Side-chain substitutions in an antibody Fv directed at a YCII-related domain

The site on this YCII-related domain-containing protein from Mycobacteriales poses a mixed chemical problem: acidic and basic side chains, exposed backbone and nonpolar patches lie close together, and a binder must compensate for the water it displaces from the polar groups. All structures and binding effects described here are predictions from modelled interfaces, not measurements.

Target sequence: MALFAVEYTYSDATASARDEHRPKHRAWLGDLVEQGTVRATGPWTDGSGALILVDVADEAAARELMAQDPFAQRDLVDAVRITGWNPVMGVFNS

Starting Fv: VH: QVQLVQSGAEVKKPGSSVKVSCKASGYTYDWYRMHWVRQAPGQGLEWMGIIRTLTRSTYYNQRFKGRVTITADESTSTAYMELSSLRSEDTAVYYCAREDAPTPALQYWGQGTLVTVSS VL: DIVMTQTPLSLSVTPGQPASISCRSSQSVVTDDGITLLHWYLQKPGQSPQLLIYKVSNRFSGVPDRFSGSGSGTDFTLKISRVEAEDVGVYYCMQNLEEPRTFGQGTKLEIK

Binder residues carry the prefix H: (heavy chain) or L: (light chain), and target residues have none. Numbering is sequential along each chain. Initially, CDR-H1 pairs with the target backbone at V80, H:R33 and H:R52 form salt bridges with D75, and CDR-L1 rests against the stretch from D12 to S16. Each trial modifies the incumbent, the best design so far, and is compared with it.

Trial 1 makes H:P104N in CDR-H3, and the modelled interaction gets much stronger. Proline has no stable contact with the target, whereas asparagine hydrogen-bonds to S11 and D78. Its amide probably supplies polar partners that proline cannot, outweighing lost packing elsewhere against T9 and A13. This variant becomes the incumbent.

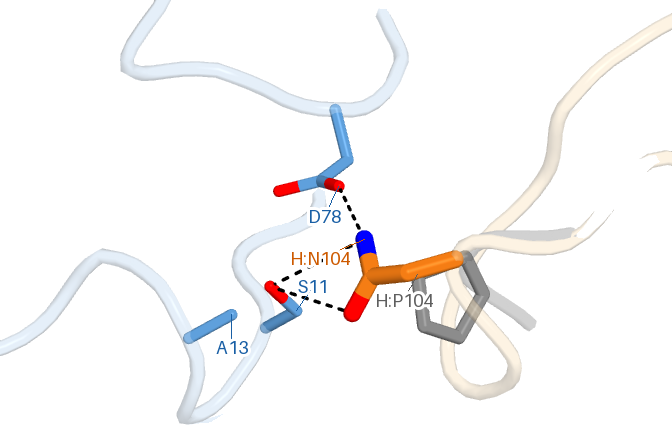
H:P104N near S11, A13 and D78, with the old side chain gray, the new one orange and target residues blue. These views use one predicted model apiece and draw its polar contacts as dashes; the text goes by what most predictions agree on, which may be fewer bonds.

Trial 2, H:R52N + L:T31D + L:D33K, comes out far behind in the prediction. In the incumbent, H:R52 in CDR-H2 pairs with D75, L:T31 rests on A13, and L:D33 hydrogen-bonds to A15 and S16. The variant cannot be placed reliably on the target, so its contacts are unknown and no single substitution can be blamed.

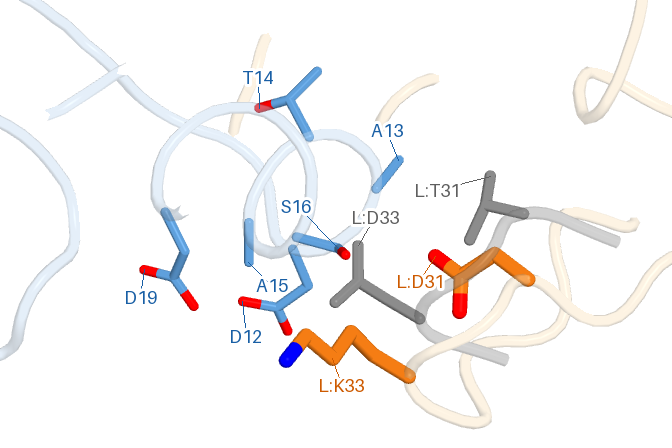
L:D33K and L:T31D beside D12 to S16 and D19.

In trial 3, H:Y32E + H:R52E + L:D33S is predicted to be strongly deleterious. No dependable binding geometry emerges. H:Y32 previously grazes D78 and H:R52 pairs with D75, so glutamates here plausibly repel the aspartates. Serine may also give up the hydrogen bonds of L:D33.

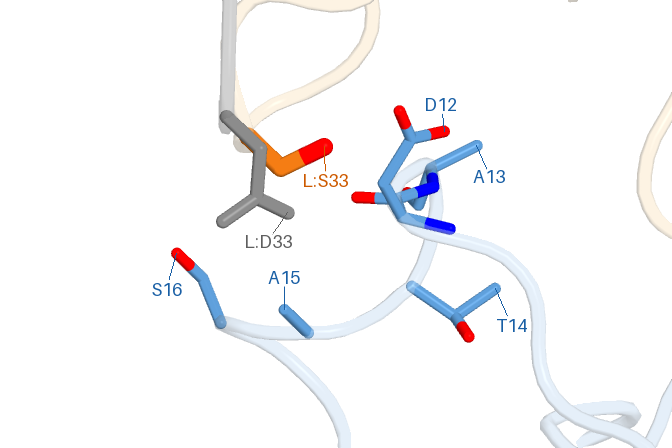
L:D33S beside D12 to S16, with the variant laid onto the incumbent's pose.

Trial 4 introduces H:Y29I + H:D30W + L:I35S, and the modelled interaction gets weaker. The CDR-H1 contacts change little: H:I29 still only brushes V80 and R81, and H:W30 lies against R81 as the aspartate does. L:S35 keeps A13 but loses D12, and a salt bridge between L:K55 and D12 disappears. These losses around D12 may contribute, although the substitutions are not separated.

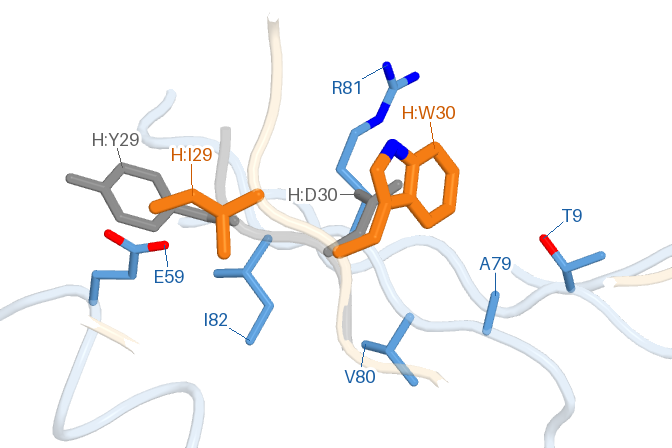
H:D30W and H:Y29I near T9, E59 and A79 to I82.

Trial 5, H:R33K in CDR-H1, falls far behind in the prediction. Arginine forms salt bridges with D75 and D78, packs against both and hydrogen-bonds to the D75 backbone. Lysine retains only the D75 salt bridge. Positive charge alone appears insufficient, probably because the broad guanidinium group can span acceptors that a single ammonium group cannot.

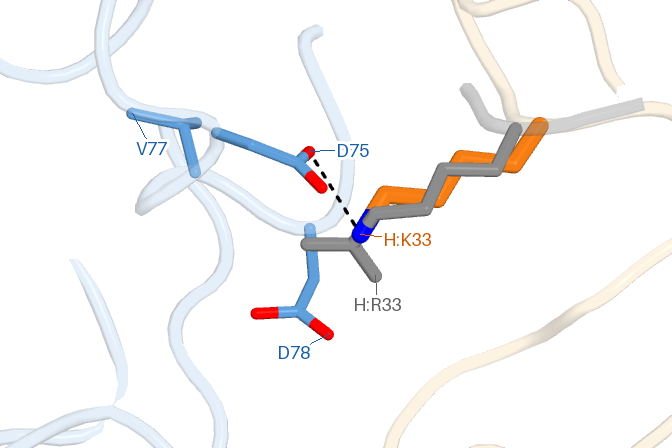
H:R33K with D75, V77 and D78.

With H:R52H in trial 6, the modelled interaction weakens. Histidine still touches D75 but offers a hydrogen bond in place of the salt bridge, and packing elsewhere against R81 and A67 is lost. A shorter, mostly neutral side chain seems a poorer partner for this carboxylate.

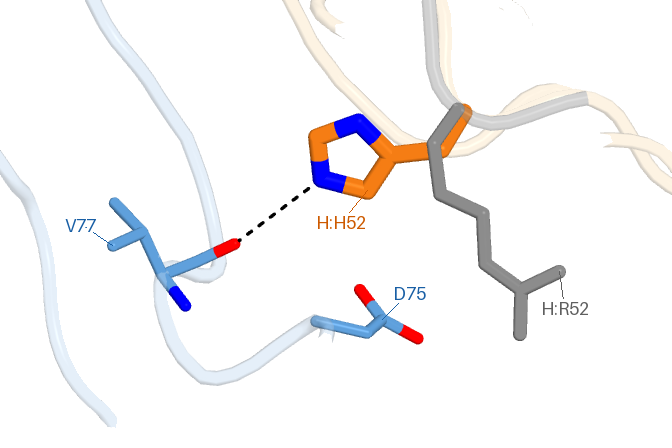
H:R52H with D75 and V77.

Trial 7 combines H:Y29W + H:R56S + L:D32K and is predicted to be highly deleterious. Glancing contacts become closer packing, for H:W29 along A79 to R81 and for L:K32 on S16. H:S56 removes a positive charge near R63 but has no lasting contact, and H:T55 loses A67. Several of these changes look favorable, so the contacts do not explain the large loss.

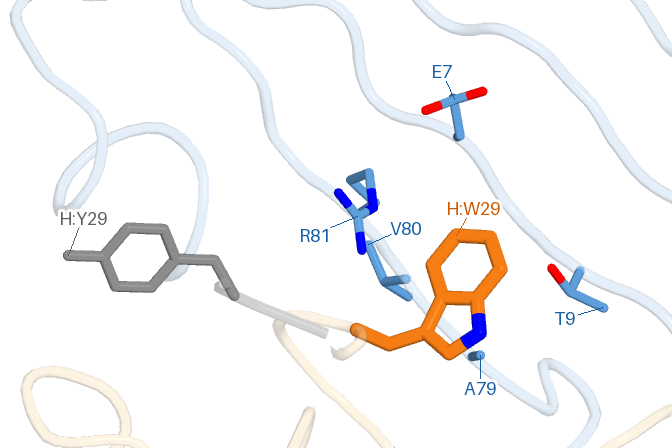
H:Y29W near E7, T9 and A79 to R81, with the incumbent laid onto the new pose.

Trial 8, L:I35K in CDR-L1, comes out behind in the prediction. Lysine preserves isoleucine's packing against D12 and A13 and adds a salt bridge to D12, so the contacts give no clear reason. One possibility is that partly burying another charge brings little return when L:K55 already pairs with D12.

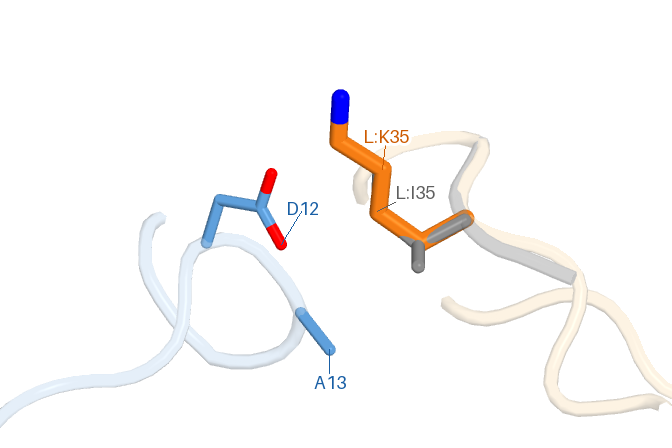
L:I35K with D12 and A13.

In trial 9, H:W31F in CDR-H1 is predicted to be beneficial. Both residues pack against R63, V80 and I82 and keep the backbone hydrogen bond with V80. The smaller ring may fit this surface more easily, though the unchanged contacts do not establish that. The new incumbent carries H:W31F + H:P104N.

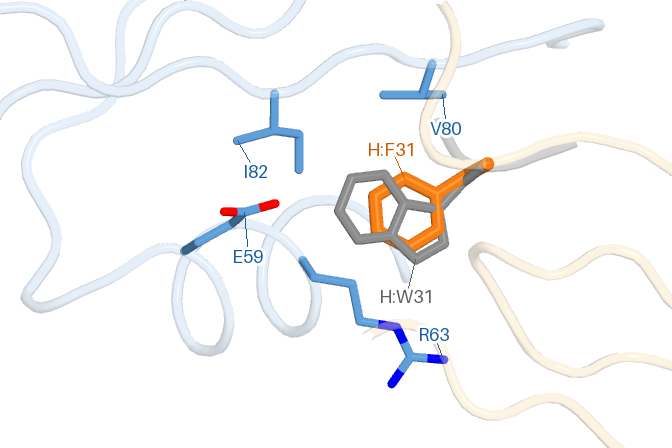
H:W31F among E59, R63, V80 and I82.

Trial 10 makes L:D33N, which is predicted to be neutral. Aspartate hydrogen-bonds to the backbone of A15 and S16 and to the S16 side chain. Asparagine instead bonds to the D12 backbone while still touching S16. One polar arrangement apparently compensates for the other, and the incumbent keeps L:D33.

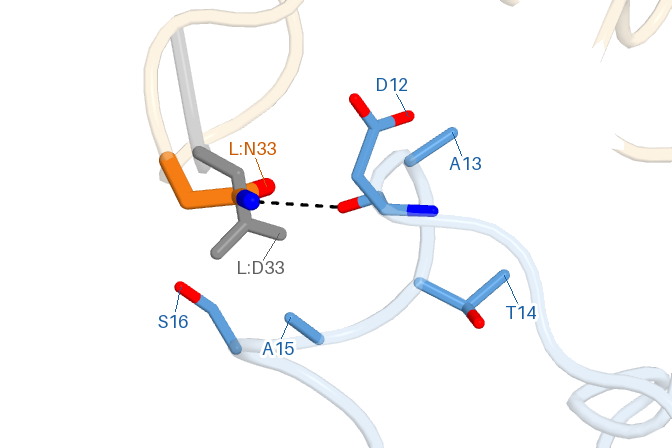
L:D33N beside D12 to S16.

Trial 11 introduces H:R52W, and the modelled interaction gets much weaker. Tryptophan lies along V77 to V80 and abandons D75, while H:R33 gains a hydrogen bond to the V77 backbone but loses packing against D78. As with histidine, the new contacts apparently cannot replace the salt bridge, and the bulky ring may also disturb its neighbors.

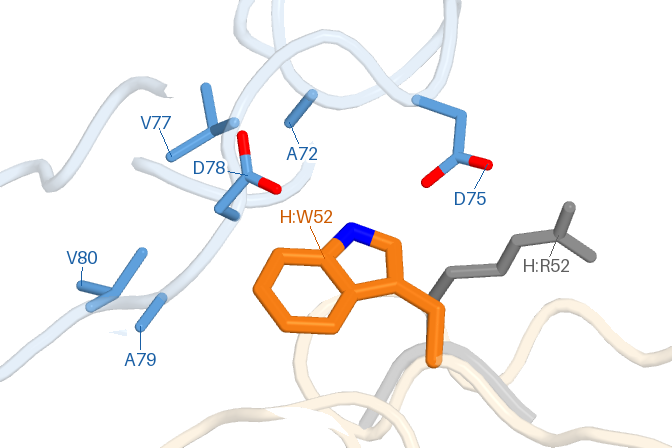
H:R52W near A72, D75 and V77 to V80.

Trial 12, H:F31Y + H:L54F + H:A101P, comes out ahead in the prediction. H:Y31 keeps the phenylalanine contacts and adds a hydrogen bond to E59. In CDR-H2, H:F54 extends leucine's packing on M66 and A67 to Y8, R63, A72 and V80. In CDR-H3, H:P101 reaches T9 and A79 as well as D78. H:Y27 also gains a hydrogen bond to R81. Any of these could help, and all three substitutions pass into the incumbent.

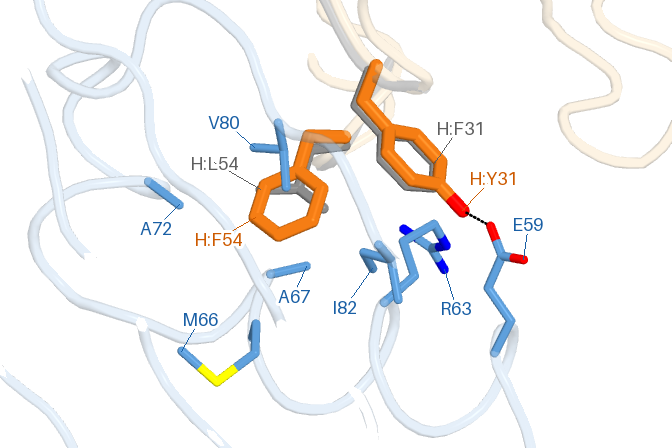
H:L54F and H:F31Y among E59, R63, M66, A67, A72, V80 and I82.

In trial 13, H:D30T + H:Y31F + L:I35V weakens the modelled interaction. H:T30 preserves the backbone hydrogen bonds and removes a negative charge near E59, and L:V35 still covers D12 and A13. However, H:F31 cannot hydrogen-bond to E59, H:Y27 loses its bond to R81, and H:Y29 leaves T9. This is consistent with a useful hydroxyl on H:Y31 but does not isolate it.

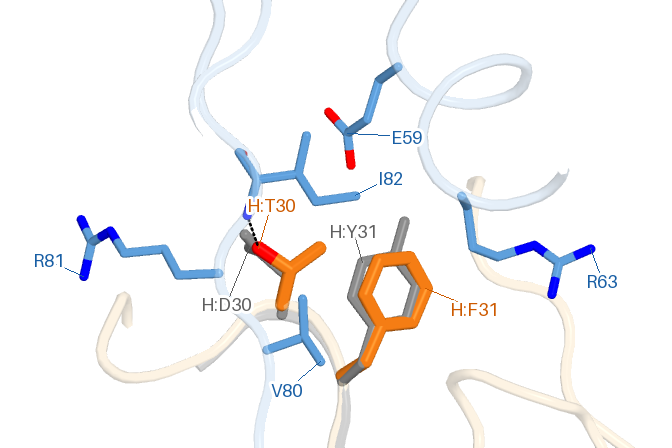
H:Y31F and H:D30T near E59, R63 and V80 to I82.

Trial 14, H:D30E + H:Y31W + H:T55I, is predicted to be strongly deleterious. H:E30 loses the hydrogen bonds to the V80 and I82 backbone and only skims the strand. H:W31 gives up E59 and I82, while H:I55 touches A67 and A72 just as threonine does. The contacts of H:Y27 with R81 and H:F54 with Y8 also suffer. The larger CDR-H1 side chains may together pry the loop from the strand.

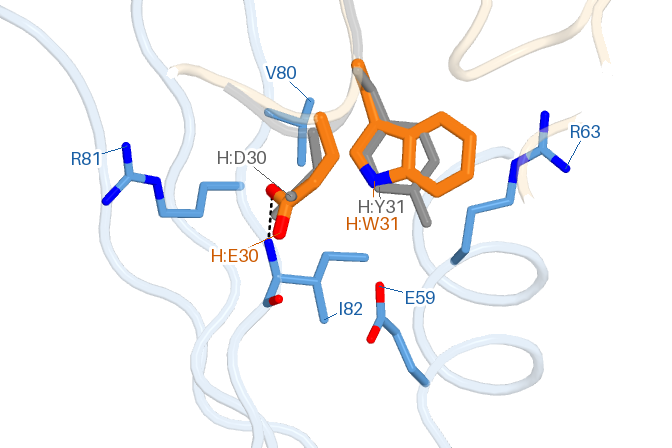
H:Y31W and H:D30E near E59, R63 and V80 to I82.

Trial 15 makes the reversion H:F54L and comes out about level in the prediction. Leucine keeps the backbone hydrogen bond to R63 and packs only against R63 and M66. The ring's wider reach thus seems to add little, suggesting that the gain in trial 12 comes from H:F31Y, H:A101P or both. The incumbent retains H:F54.

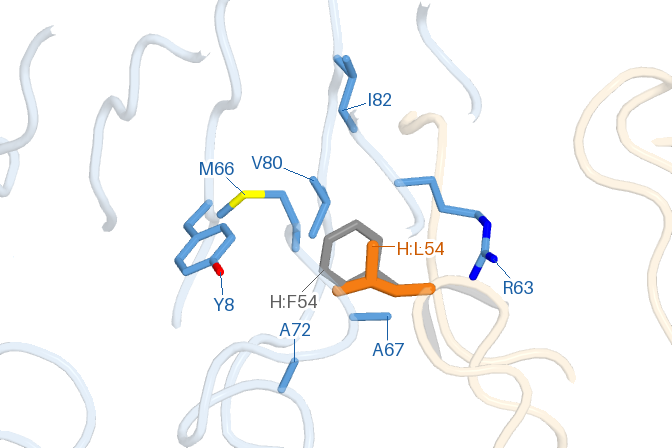
H:F54L among Y8, R63, M66, A67, A72 and V80.

With H:Y31T + H:F54D + L:I35Y in trial 16, the variant lands far behind in the prediction. It has no reliable placement from which to read contacts. Threonine removes the ring that lies on R63, V80 and I82, aspartate brings charge to the largely nonpolar patch around M66, and tyrosine adds bulk beside D12 and A13. Any of these could be responsible.

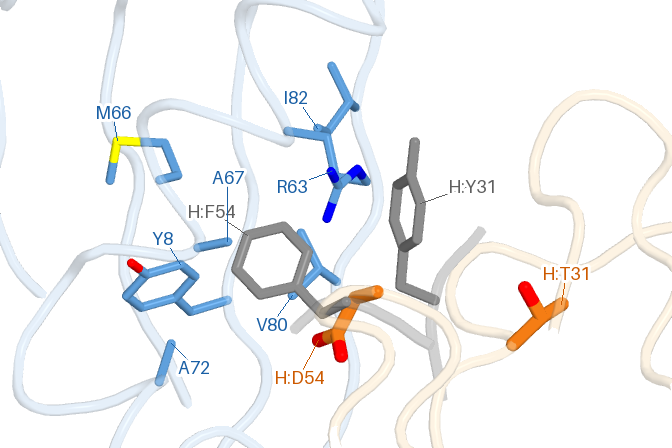
H:F54D and H:Y31T near Y8, R63, M66, V80 and I82, with the variant laid onto the incumbent's pose.

The best design overall is that of trial 12, which differs from the start by H:W31Y + H:L54F + H:A101P + H:P104N. Its interface is modelled with confidence, and its predicted interaction is much stronger than that of the starting Fv.

Final Fv: VH: QVQLVQSGAEVKKPGSSVKVSCKASGYTYDYYRMHWVRQAPGQGLEWMGIIRTFTRSTYYNQRFKGRVTITADESTSTAYMELSSLRSEDTAVYYCAREDPPTNALQYWGQGTLVTVSS VL: DIVMTQTPLSLSVTPGQPASISCRSSQSVVTDDGITLLHWYLQKPGQSPQLLIYKVSNRFSGVPDRFSGSGSGTDFTLKISRVEAEDVGVYYCMQNLEEPRTFGQGTKLEIK

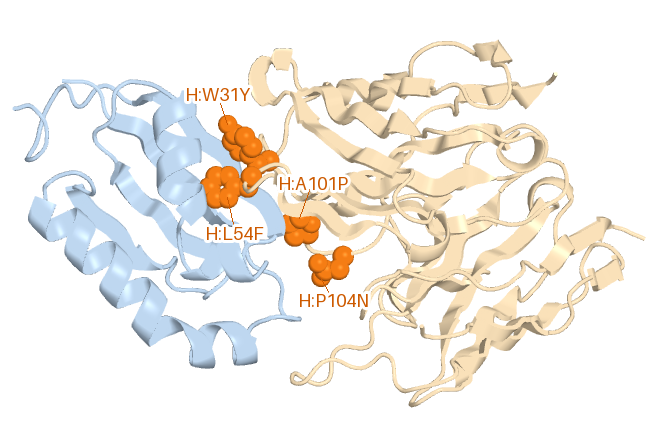
The final complex, with the target pale blue, the binder pale orange and side chains that differ from the start as orange spheres.

For this target, the predictions favor arginines at H:33 and H:52 against the acidic D75 and D78 region, with asparagine at H:104 linking S11 and D78. Along the V80 to I82 strand, they favor intact backbone pairing by H:30 and H:31, with a single aromatic ring at H:31, probably best a tyrosine that reaches E59. H:54 accepts either leucine or phenylalanine against M66, and proline is compatible at H:101, although its own contribution is untested. On the light chain, aspartate and asparagine serve about equally at L:33, and isoleucine is preferred to lysine at L:35. The predictions argue against replacing either arginine, even with lysine at H:33. Less certainly, since the evidence comes from combined substitutions, they also argue against enlarging H:30 or placing acidic side chains beside the target's aspartates or its nonpolar patch.